# Mutating an antibody Fv against peptide methionine sulfoxide reductase

The target is peptide methionine sulfoxide reductase from Nocardioides, possibly a single domain of it.

Target sequence: MSGPDAVAALLARVPEGWSQASYDGRRWSVTRTTRAGGRSASVYAEALDGSAVVSTNAYALGEGWVLKPCEMPLAVVVDFLAGVETRPDPDRAPTGPD

Starting antibody Fv, with VH and VL each numbered sequentially: VH: QVQLQHSGGGLEQPGGSLRISCAASGFTFSDNSLSWVRQAPGKGLQWVSTIEFVLDETHYADSVRGRFTVSRDTSKNMVYLQMNSLRVEDTALYYCVKFGFFRSFWGQGTLVTVSS VL: DIQMTQSPATLSVSPGETVTLSCRASQSVNSALAWYRHKAGQAPMILVSGASSRGSGAPARFSGSGYGTEFTLTITSLQSEDFAVYYCLQNLEEPPTFGQGTKVEVK

The predicted pose of the binder on its target:
């Protein structure tokens, strides 16, 4: 279903650092962290009402990006990345979750 | 469910060598790295080494670089820490650890004692 | 390497009290900060990751806050199992590094 280019596009929907977002009728806190000189990244998200979490690592390999979900089905991660609506982090965004 | 089981450990003299092992199960469903963390008597936790499976990389604390080697046997789902040129300050309880964002998994620890 | 400094080194308190532990990083770790509780003879238990996200199974009395270089862990209504050593860990840059620990002991 999803190829390496599709994974890169999904990851690009989440900006580096902390963001507020909407998904599945809820507000979420989403954090993207890039590591290994850009060869890996993590996306961690939590619904603000505490009802759900999404967690994945991602790696830039020879054929493109690959998702490695953190103890959850791949479909959960793909659906989140495809459906999440992040907001730019203006000067009014809180420092960290709160 | 991720489970981590240690083997090895024991007493060595300074300058000696020892290999400790960590058997992993449930591993393929989660993050693709494993770390070694140690705790010397009366001291805090110290990261020692990480083997990153997806990127195929190894990383070491400065205090062990060049003396310790982390490796794996994929067919047995085992990770090893080869400890050469042992020093008294390497005496510690050694844990293998799988760090995750919402959960972490730790082995039971194996004691390595280095004394003359 | 990013140095993590915890304070206080030791905290003597009674059950039921609310305590706040501090962790400072030598350079920004953004939100890549976790808190662990470590009781002697047991594996460390993750309480918080991402500075403020409670770990799976972590009791609601634990809450984390912070961003960048300054982080806190708050324990409300301290329970008997909370008398332990607490560590912060940064996981933004290699090598990941622990703070030296804060021992919470019964008064």
């Amino acid at each position: 279903m999803s190829g390496p280019d599709a994974v890169a596009a999904l990851l690009a929907r989440v900006p580096e650092g902390w963001s507020q977002a909407s998904y599945d009728g809820r507000r979420w806190s989403v954090t993207r962290t890039t590591r290994a000189g850009g060869r890996s990244a993590s996306v961690y998200a939590e619904a603000l009402d505490g009802s759900a979490v999404v967690s994945t690592n991602a790696y830039a390999l020879g054929e493109g990006w690959v998702l490695k979900p953190c103890e959850m089905p791949l479909a959960v991660v793909v659906d989140f990345l495809a459906g999440v609506e992040t907001r730019p982090d203006p000067d009014r965004a809180p420092t960290g979750p709160d | 469910q991720v489970q981590l089981q240690h083997s090895g450990g024991g007493l060595e003299q300074p300058g000696g060598s020892l290999r400790i092992s960590c058997a992993a199960s449930g591993f393929t469903f989660s993050d693709n790295s494993l770390s070694w963390v140690r705790q010397a008597p009366g001291k805090g936790l110290q990261w020692v080494s990480t083997i990153e499976f997806v990127l195929d990389e190894t990383h070491y604390a400065d205090s062990v670089r060049g003396r310790f080697t982390v490796s794996r046997d994929t067919s047995k789902n085992m990770v090893y820490l080869q400890m050469n040129s042992l020093r008294v300050e390497d005496t510690a309880l050694y844990y293998c650890v799988k760090f995750g964002f919402f959960r972490s998994f730790w082995g039971q620890g194996t004691l390595v004692t280095v004394s003359s | 390497d990013i140095q993590m400094t915890q304070s206080p080194a030791t905290l003597s308190v009674s059950p039921g009290e609310t305590v706040t532990l501090s962790c400072r990083a030598s350079q920004s770790v953004n939100s890549a900060l976790a808190w662990y509780r470590h009781k002697a003879g047991q594996a460390p238990m993750i309480l918080v990751s991402g500075a403020s996200s409670r770990g799976s199974g972590a009791p609601a009395r634990f809450s984390g806050s912070g961003y960048g270089t300054e982080f806190t862990l708050t324990i409300t209504s301290l329970q008997s199992e909370d008398f332990a050593v607490y560590y912060c860990l940064q996981n933004l840059e290699e090598p990941p590094t622990f703070g030296q620990g804060t021992k919470v002991e019964v008064k």

Every structure and binding outcome described here is a computational estimate drawn from predicted interfaces; none has been measured.

## CDR-L1 and CDR-L2

The first mutant is VL A32V/A51L, with one mutation in CDR-L1 and one in CDR-L2. Together they are predicted to boost binding strongly, and the pair becomes the reference. In the starting design neither alanine has a lasting contact with the target. Leu51 now packs against the target's Glu46 and its backbone hydrogen-bonds to the same residue, while Val32 only grazes the target's Thr31. Elsewhere, VH Asn32 gains packing on Tyr59 and VL Tyr67 on Pro97. A likely reason is that the larger nonpolar side chains cover target surface that alanine is too small to reach. Leu51 makes the clearer new contacts, but the two mutations are not tested apart.

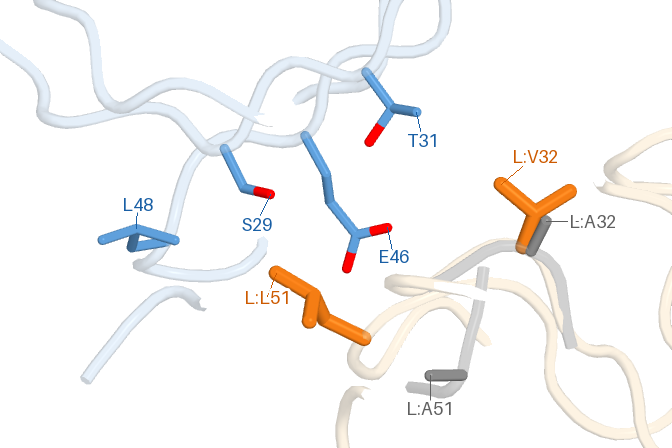
Close-up of VL A51L and A32V, with the old side chains in gray, the new ones in orange and target residues Ser29, Thr31, Glu46 and Leu48 in blue; the old binder is laid onto the new pose. In every panel, a dashed line is a polar contact in that particular model; only those that persist from model to model count as bonds in the text.

## CDR-H3 and CDR-H2

VH R103Q changes a residue late in CDR-H3, near the target's Glu71. It is predicted to be tolerated, with no real change in affinity, so the reference stays as it was. Arg103 makes only slight contact with Glu71; Gln103 forms a hydrogen bond to Glu71 through its backbone. The mutation gives up a positive charge beside an acidic residue, yet the prediction hardly moves. One inference is that this arginine's charge contributes little in this pose.

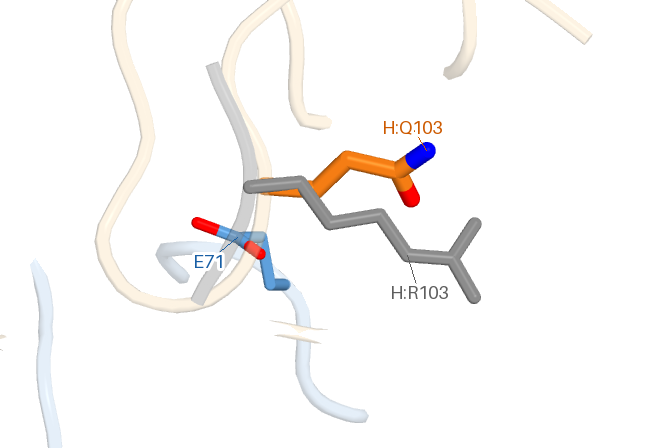
Close-up of VH R103Q, with target residue Glu71 drawn.

VH V54I sits in CDR-H2, over the target's Tyr59 and Leu61. Predicted affinity is essentially unchanged, and valine remains in the reference. Both side chains pack on the same two target residues. Isoleucine is only slightly larger than valine and equally nonpolar, which probably explains why the swap makes so little difference.

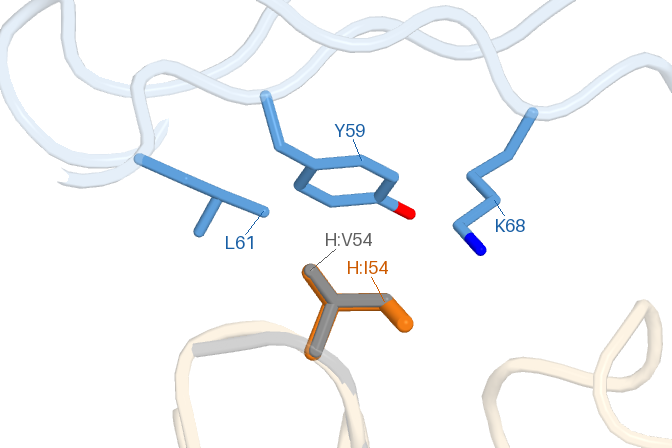
Close-up of VH V54I, with target residues Tyr59, Leu61 and Lys68 drawn.

VH F101L replaces an aromatic side chain in CDR-H3 with a smaller, aliphatic one. Predicted affinity increases plainly, and Leu101 is carried forward. The residue's own contacts do not explain this: before and after, it packs on the target's Tyr44 and Val53 and its backbone hydrogen-bonds to Glu71. At a distance, VL Asn30 gains a hydrogen bond to Thr31, while VL Tyr67 loses its packing on Gly96 and Pro97. Leucine evidently suits this spot in the model, but the contacts leave the reason open.

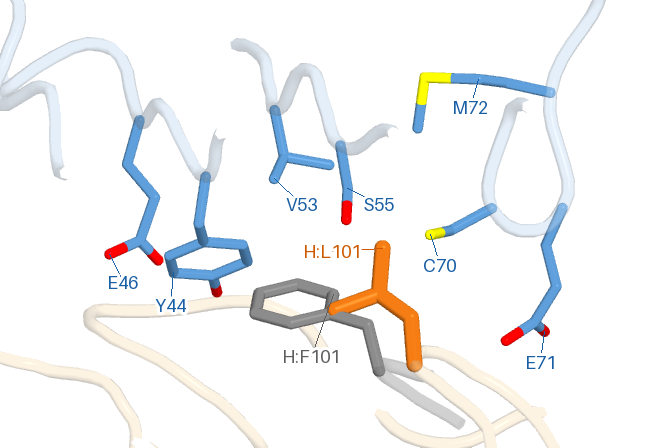
Close-up of VH F101L, with target residues Tyr44, Glu46, Val53, Ser55, Cys70, Glu71 and Met72 drawn.

## CDR-L2 beside CDR-H3

VH R103Y/VL G50P pairs a CDR-H3 mutation with one in CDR-L2. The double mutant is predicted to diminish binding, and neither mutation is kept. Arg103's backbone hydrogen bond to Glu71 disappears, leaving Tyr103 with a passing touch on that residue. VL Gly50 lies lightly against the target's Tyr44 and Glu46, whereas Pro50 has no stable contact. The neighboring VL Leu51 also loses its backbone hydrogen bond to Glu46. Proline restricts the backbone, so it may disturb this loop, but the pair cannot show which mutation does the harm.

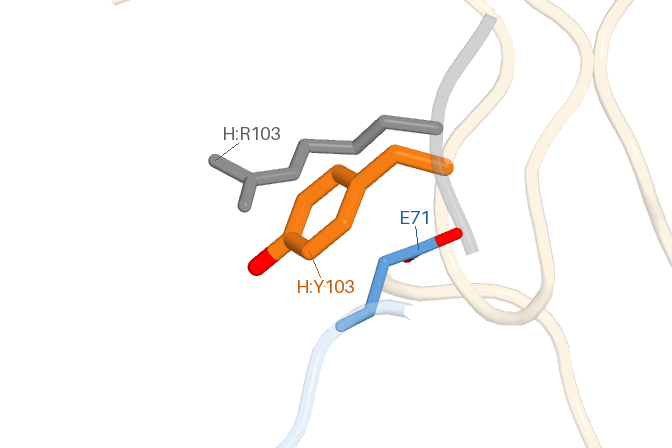
Close-up of VH R103Y, with target residue Glu71 drawn.

VL G50L puts a large nonpolar side chain at the same CDR-L2 position. It is predicted to be neutral, and glycine stays in the reference. Leu50 packs on the target's Tyr44, and VL Val32 joins it there. VL Asn30 also packs on Thr31, and the backbone of VL Ser52 hydrogen-bonds to Glu46. Against that, VH Leu101 no longer packs on Val53, and VL Ser31 loses its hydrogen bond to Glu46. The gains and losses plausibly offset each other.

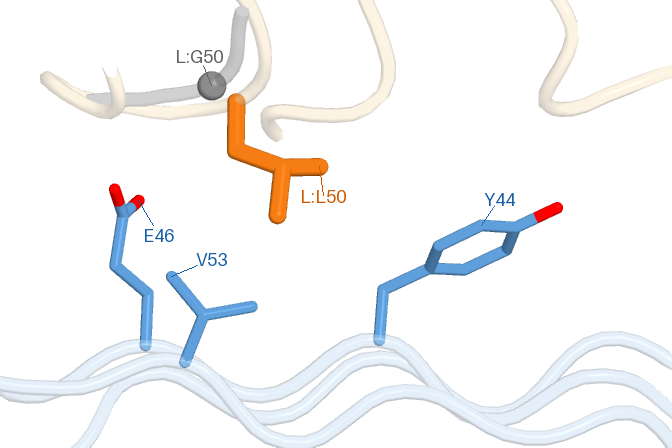
Close-up of VL G50L, with target residues Tyr44, Glu46 and Val53 drawn.

VL G50R/S53N makes two changes in CDR-L2. This mutant is predicted to be damaging, and the reference is unchanged. Arg50 does pack on the target's Tyr44, but Asn53 loses the light contacts that Ser53 has with Tyr44, Glu46 and Val53. Other losses include VH Leu101 packing on Val53, VL Asn30 packing on Trp18, and the backbone hydrogen bond from VL Leu51 to Glu46. The new contact on Tyr44 apparently does not make up for these, though the separate effects of arginine and asparagine remain unknown.

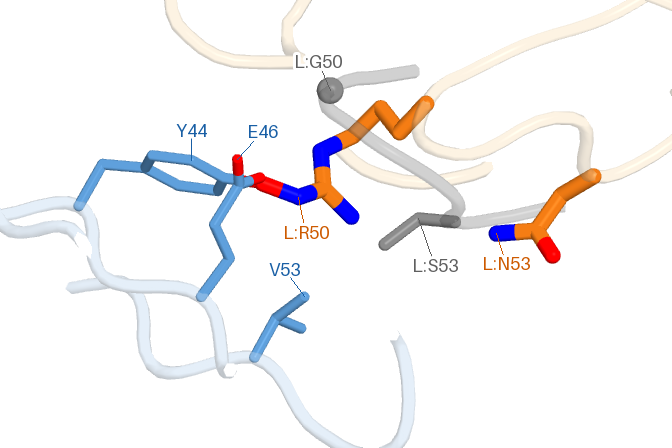
Close-up of VL G50R and S53N, with target residues Tyr44, Glu46 and Val53 drawn.

## CDR-L3 and CDR-H3

VL E94W swaps an acidic CDR-L3 residue for a large aromatic one. Predicted affinity decreases, so Glu94 stays. It forms a salt bridge with the target's Arg35, while Trp94 does little more than brush that residue. The probable reason is charge: tryptophan is neutral and cannot replace the lost ion pair.

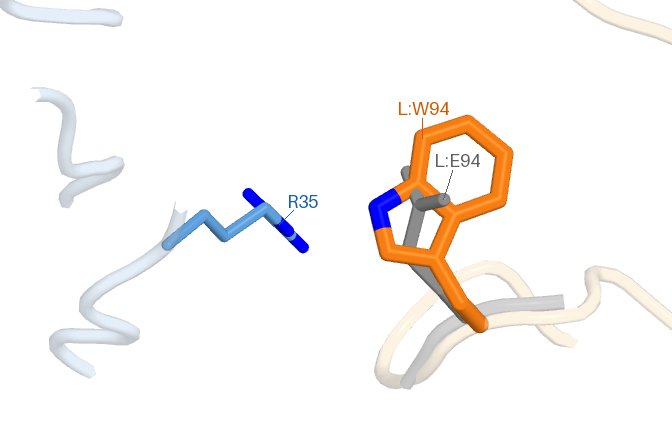
Close-up of VL E94W, with target residue Arg35 drawn.

VH G100H gives a CDR-H3 glycine an imidazole side chain. The mutation is predicted to be advantageous, and His100 enters the reference. Gly100 has slight contact with the target's Glu71; His100 packs on both Cys70 and Glu71. The pose shifts as well. VH Asn32 gains a hydrogen bond to Asn57, Val54 packs on Lys68, and Lys98 packs on Glu71. In exchange, VH Glu57 loses packing on Ala36, and Leu101 loses both its packing on Val53 and its backbone hydrogen bond to Glu71. Histidine probably helps by supplying a side chain where glycine has none, although the wider shift may contribute.

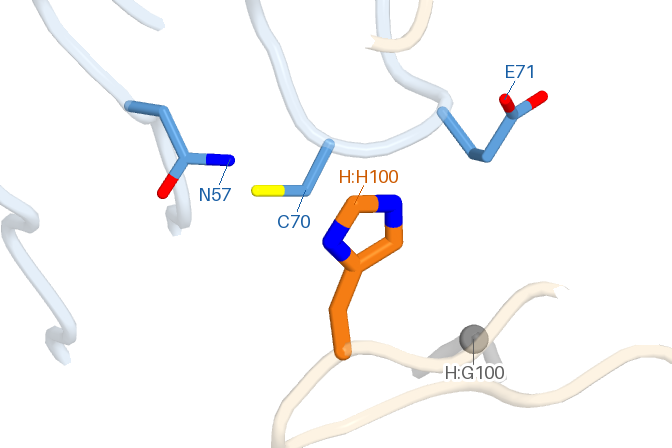
Close-up of VH G100H, with target residues Asn57, Cys70 and Glu71 drawn.

## CDR-H2 and the surrounding loops

VH L55W/E57K/F102D and VL S49A form a quadruple mutant spanning CDR-H2, CDR-H3 and the light-chain framework. It is predicted to diminish binding severely, and all four mutations are dropped. In the reference, Leu55 packs on the target's Arg39 and Tyr59, Glu57 forms a salt bridge with Arg39, and Phe102 packs on Tyr44, Ala45, Glu46, Val53 and Ser55. VL Ser49 touches Glu46 only lightly. The mutant's modelled pose is too uncertain for its new contacts to be read. E57K reverses the charge facing Arg39, and F102D puts an acid in a largely nonpolar contact, so either could plausibly hurt, but the combination cannot assign blame.

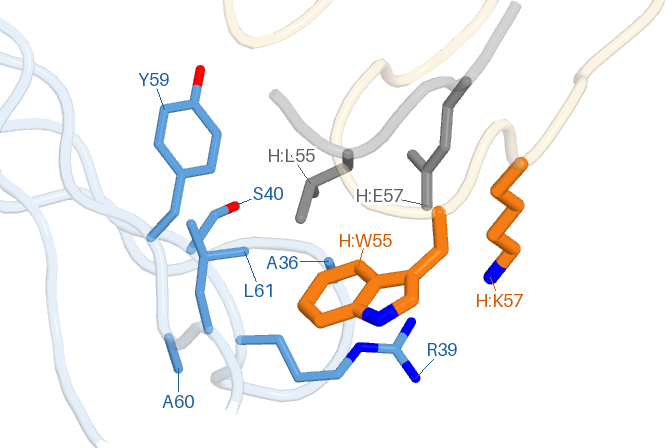
Close-up of VH L55W and E57K, with target residues Ala36, Arg39, Ser40, Tyr59, Ala60 and Leu61 drawn.

VH E52D/R103Q and VL S31N/N91Q spread four mutations over CDR-H2, CDR-H3, CDR-L1 and CDR-L3. Predicted affinity increases, and all four are carried forward. VL Asn31 forms hydrogen bonds to the target's Thr31 and Glu46, which Ser31 only skims. VH Gln103 hydrogen-bonds to the backbone of Cys70, where Arg103 bonds to that of Glu71. VL Gln91 keeps the backbone hydrogen bond to Arg35. VH Asp52, by contrast, gives up glutamate's hydrogen bond and packing on Tyr59, leaving slight contact. Elsewhere, VH His100 gains a hydrogen bond to Glu71. The added polar contacts offer a reasonable explanation, but the gain belongs to the set, not to any one member.

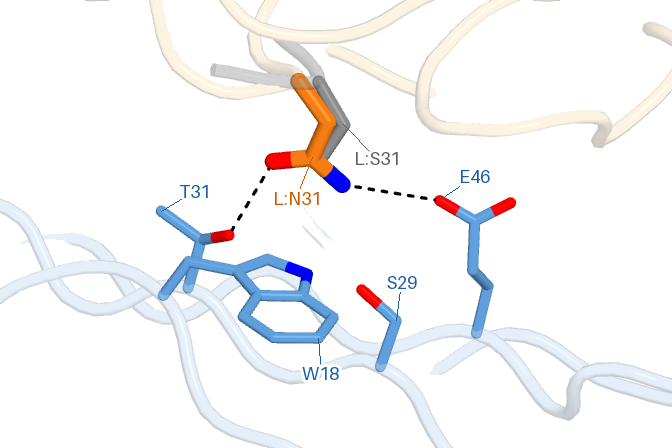
Close-up of VL S31N, with target residues Trp18, Ser29, Thr31 and Glu46 drawn.

## CDR-H3 around Glu71

VH H100F replaces the CDR-H3 histidine with phenylalanine. This is predicted to be severely damaging, and His100 remains. Phe100 still packs on the target's Cys70 and Glu71, but the hydrogen bond to Glu71 is gone. VH Lys98 also loses its salt bridge with Glu71, Asn32 its hydrogen bond to the backbone of Pro69, and Phe102 its packing on Ala45. New packing by VH Asp31 on Lys68 and VL Tyr67 on Pro94 does not compensate. Since packing at position 100 survives, the loss of polar character beside an acidic residue is the likelier cause.

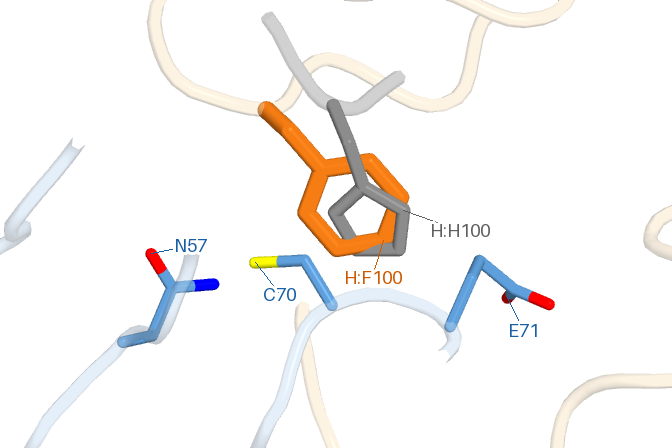
Close-up of VH H100F, with target residues Asn57, Cys70 and Glu71 drawn.

VH K98N removes a positive charge from CDR-H3. The mutation is predicted to weaken binding greatly, and lysine is retained. Lys98 forms a salt bridge with the target's Glu71, whereas Asn98 has no lasting contact. VH Ser30 also loses its backbone hydrogen bond to Lys68, and Asn32 its hydrogen bonds to Asn57 and Tyr59; Asp31 gains packing on Lys68. Asparagine is polar but uncharged, so losing the ion pair is the simplest explanation.

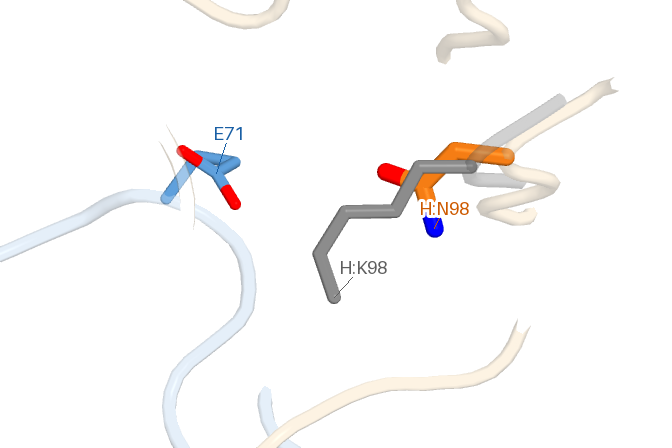
Close-up of VH K98N, with target residue Glu71 drawn.

## CDR-L2 and CDR-L3

VL L51I/S53L/Q91Y/L92P changes two residues in each of these loops. Predicted affinity drops sharply, and the reference stands. Leu51 packs on the target's Ser29 and Glu46 and hydrogen-bonds to Glu46 through its backbone; Ile51 holds none of this. Ser53 exchanges its hydrogen bonds to Glu46 for leucine's packing on Tyr44. The backbone hydrogen bonds to Arg35 from positions 91 and 92 vanish, though Pro92 still packs on Thr33. The pose shifts, and VH Ser30 and Asn32 lose hydrogen bonds as well. Losing so many polar contacts fits the outcome, but the four mutations cannot be ranked.

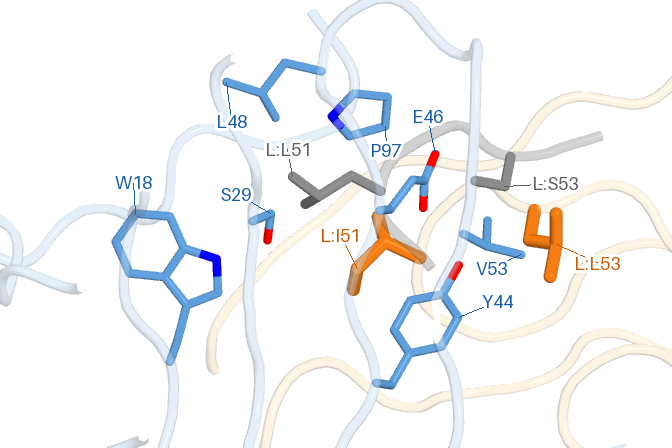
Close-up of VL L51I and S53L, with target residues Trp18, Ser29, Tyr44, Glu46, Leu48, Val53 and Pro97 drawn.

## CDR-H1 and CDR-H2

VH N32H exchanges one polar CDR-H1 side chain for another. It is predicted to make no clear difference, and asparagine stays. His32 keeps the hydrogen bonds to the target's Asn57 and to the backbone of Pro69. It loses the one to Tyr59 and the packing on Asn57, but packs on Lys68. Both side chains can hydrogen-bond, which probably explains the tolerance.

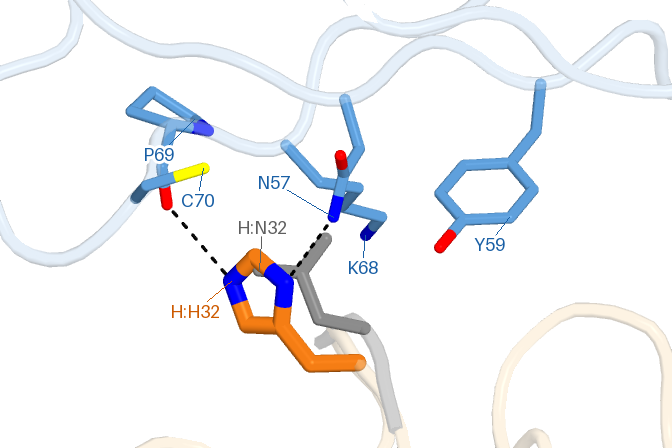
Close-up of VH N32H, with target residues Asn57, Tyr59, Lys68, Pro69 and Cys70 drawn.

VH D31Q/L55R alters CDR-H1 and CDR-H2 together. The pair is predicted to be highly damaging, and neither mutation is kept. Asp31 forms a salt bridge with the target's Lys68; Gln31 has no stable contact. Leu55 packs on Arg39 and Tyr59, while Arg55 hydrogen-bonds to the backbone of Arg39 and Ala60 and packs on Leu61, with its positive charge close to that of Arg39. The pose shifts, and VH Glu57 loses its salt bridge with Arg39. Unfavorable charge changes at both sites are a plausible cause, but their shares are unknown.

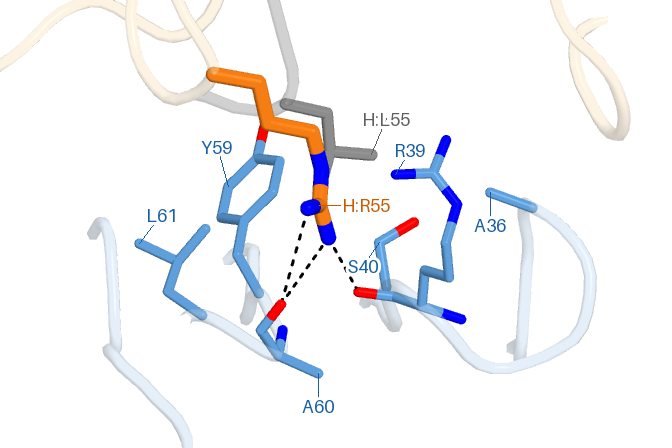
Close-up of VH L55R, with target residues Ala36, Arg39, Ser40, Tyr59, Ala60 and Leu61 drawn.

## The final design

The best design overall is the reference carrying VH E52D/G100H/F101L/R103Q and VL S31N/A32V/A51L/N91Q. It is predicted to bind far more strongly than the starting Fv.

Final design: VH: QVQLQHSGGGLEQPGGSLRISCAASGFTFSDNSLSWVRQAPGKGLQWVSTIDFVLDETHYADSVRGRFTVSRDTSKNMVYLQMNSLRVEDTALYYCVKFHLFQSFWGQGTLVTVSS VL: DIQMTQSPATLSVSPGETVTLSCRASQSVNNVLAWYRHKAGQAPMILVSGLSSRGSGAPARFSGSGYGTEFTLTITSLQSEDFAVYYCLQQLEEPPTFGQGTKVEVK

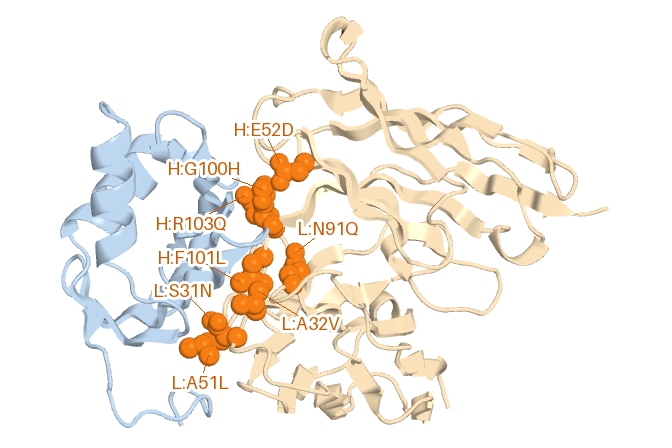
The whole final complex, with the target in pale blue, the binder in pale orange and the side chains that differ from the start shown as orange spheres.

## What this target wants from a binder

The predictions favor matching charges around the target's edges. Lys98 in VH CDR-H3 faces Glu71, and Glu94 in VL CDR-L3 faces Arg35; single mutations that remove either charge are predicted to hurt. Asp31 opposite Lys68 and Glu57 opposite Arg39 look valuable for the same reason, although they are tested only within combinations. Adding positive charge near Arg39 seems best avoided, with the same caveat.

At VH position 100, histidine is favored over both glycine and phenylalanine, so the site appears to want a side chain that is both sizeable and polar. VH position 32 accepts asparagine or histidine, and position 103 tolerates glutamine.

Nonpolar contacts fill in between. VH position 54 takes valine or isoleucine over Tyr59 and Leu61, and leucine is preferred to phenylalanine at position 101. Leu55 and Phe102 pack well in the model, but their replacements are tested only alongside other mutations.

On the light chain, Val32 and Leu51 arrive together with a large predicted gain. Asn31 and Ser53 offer hydrogen bonds to Glu46, though neither is tested alone. Position 50 tolerates leucine; proline and arginine appear there only in mutants predicted to be worse, so they call for caution.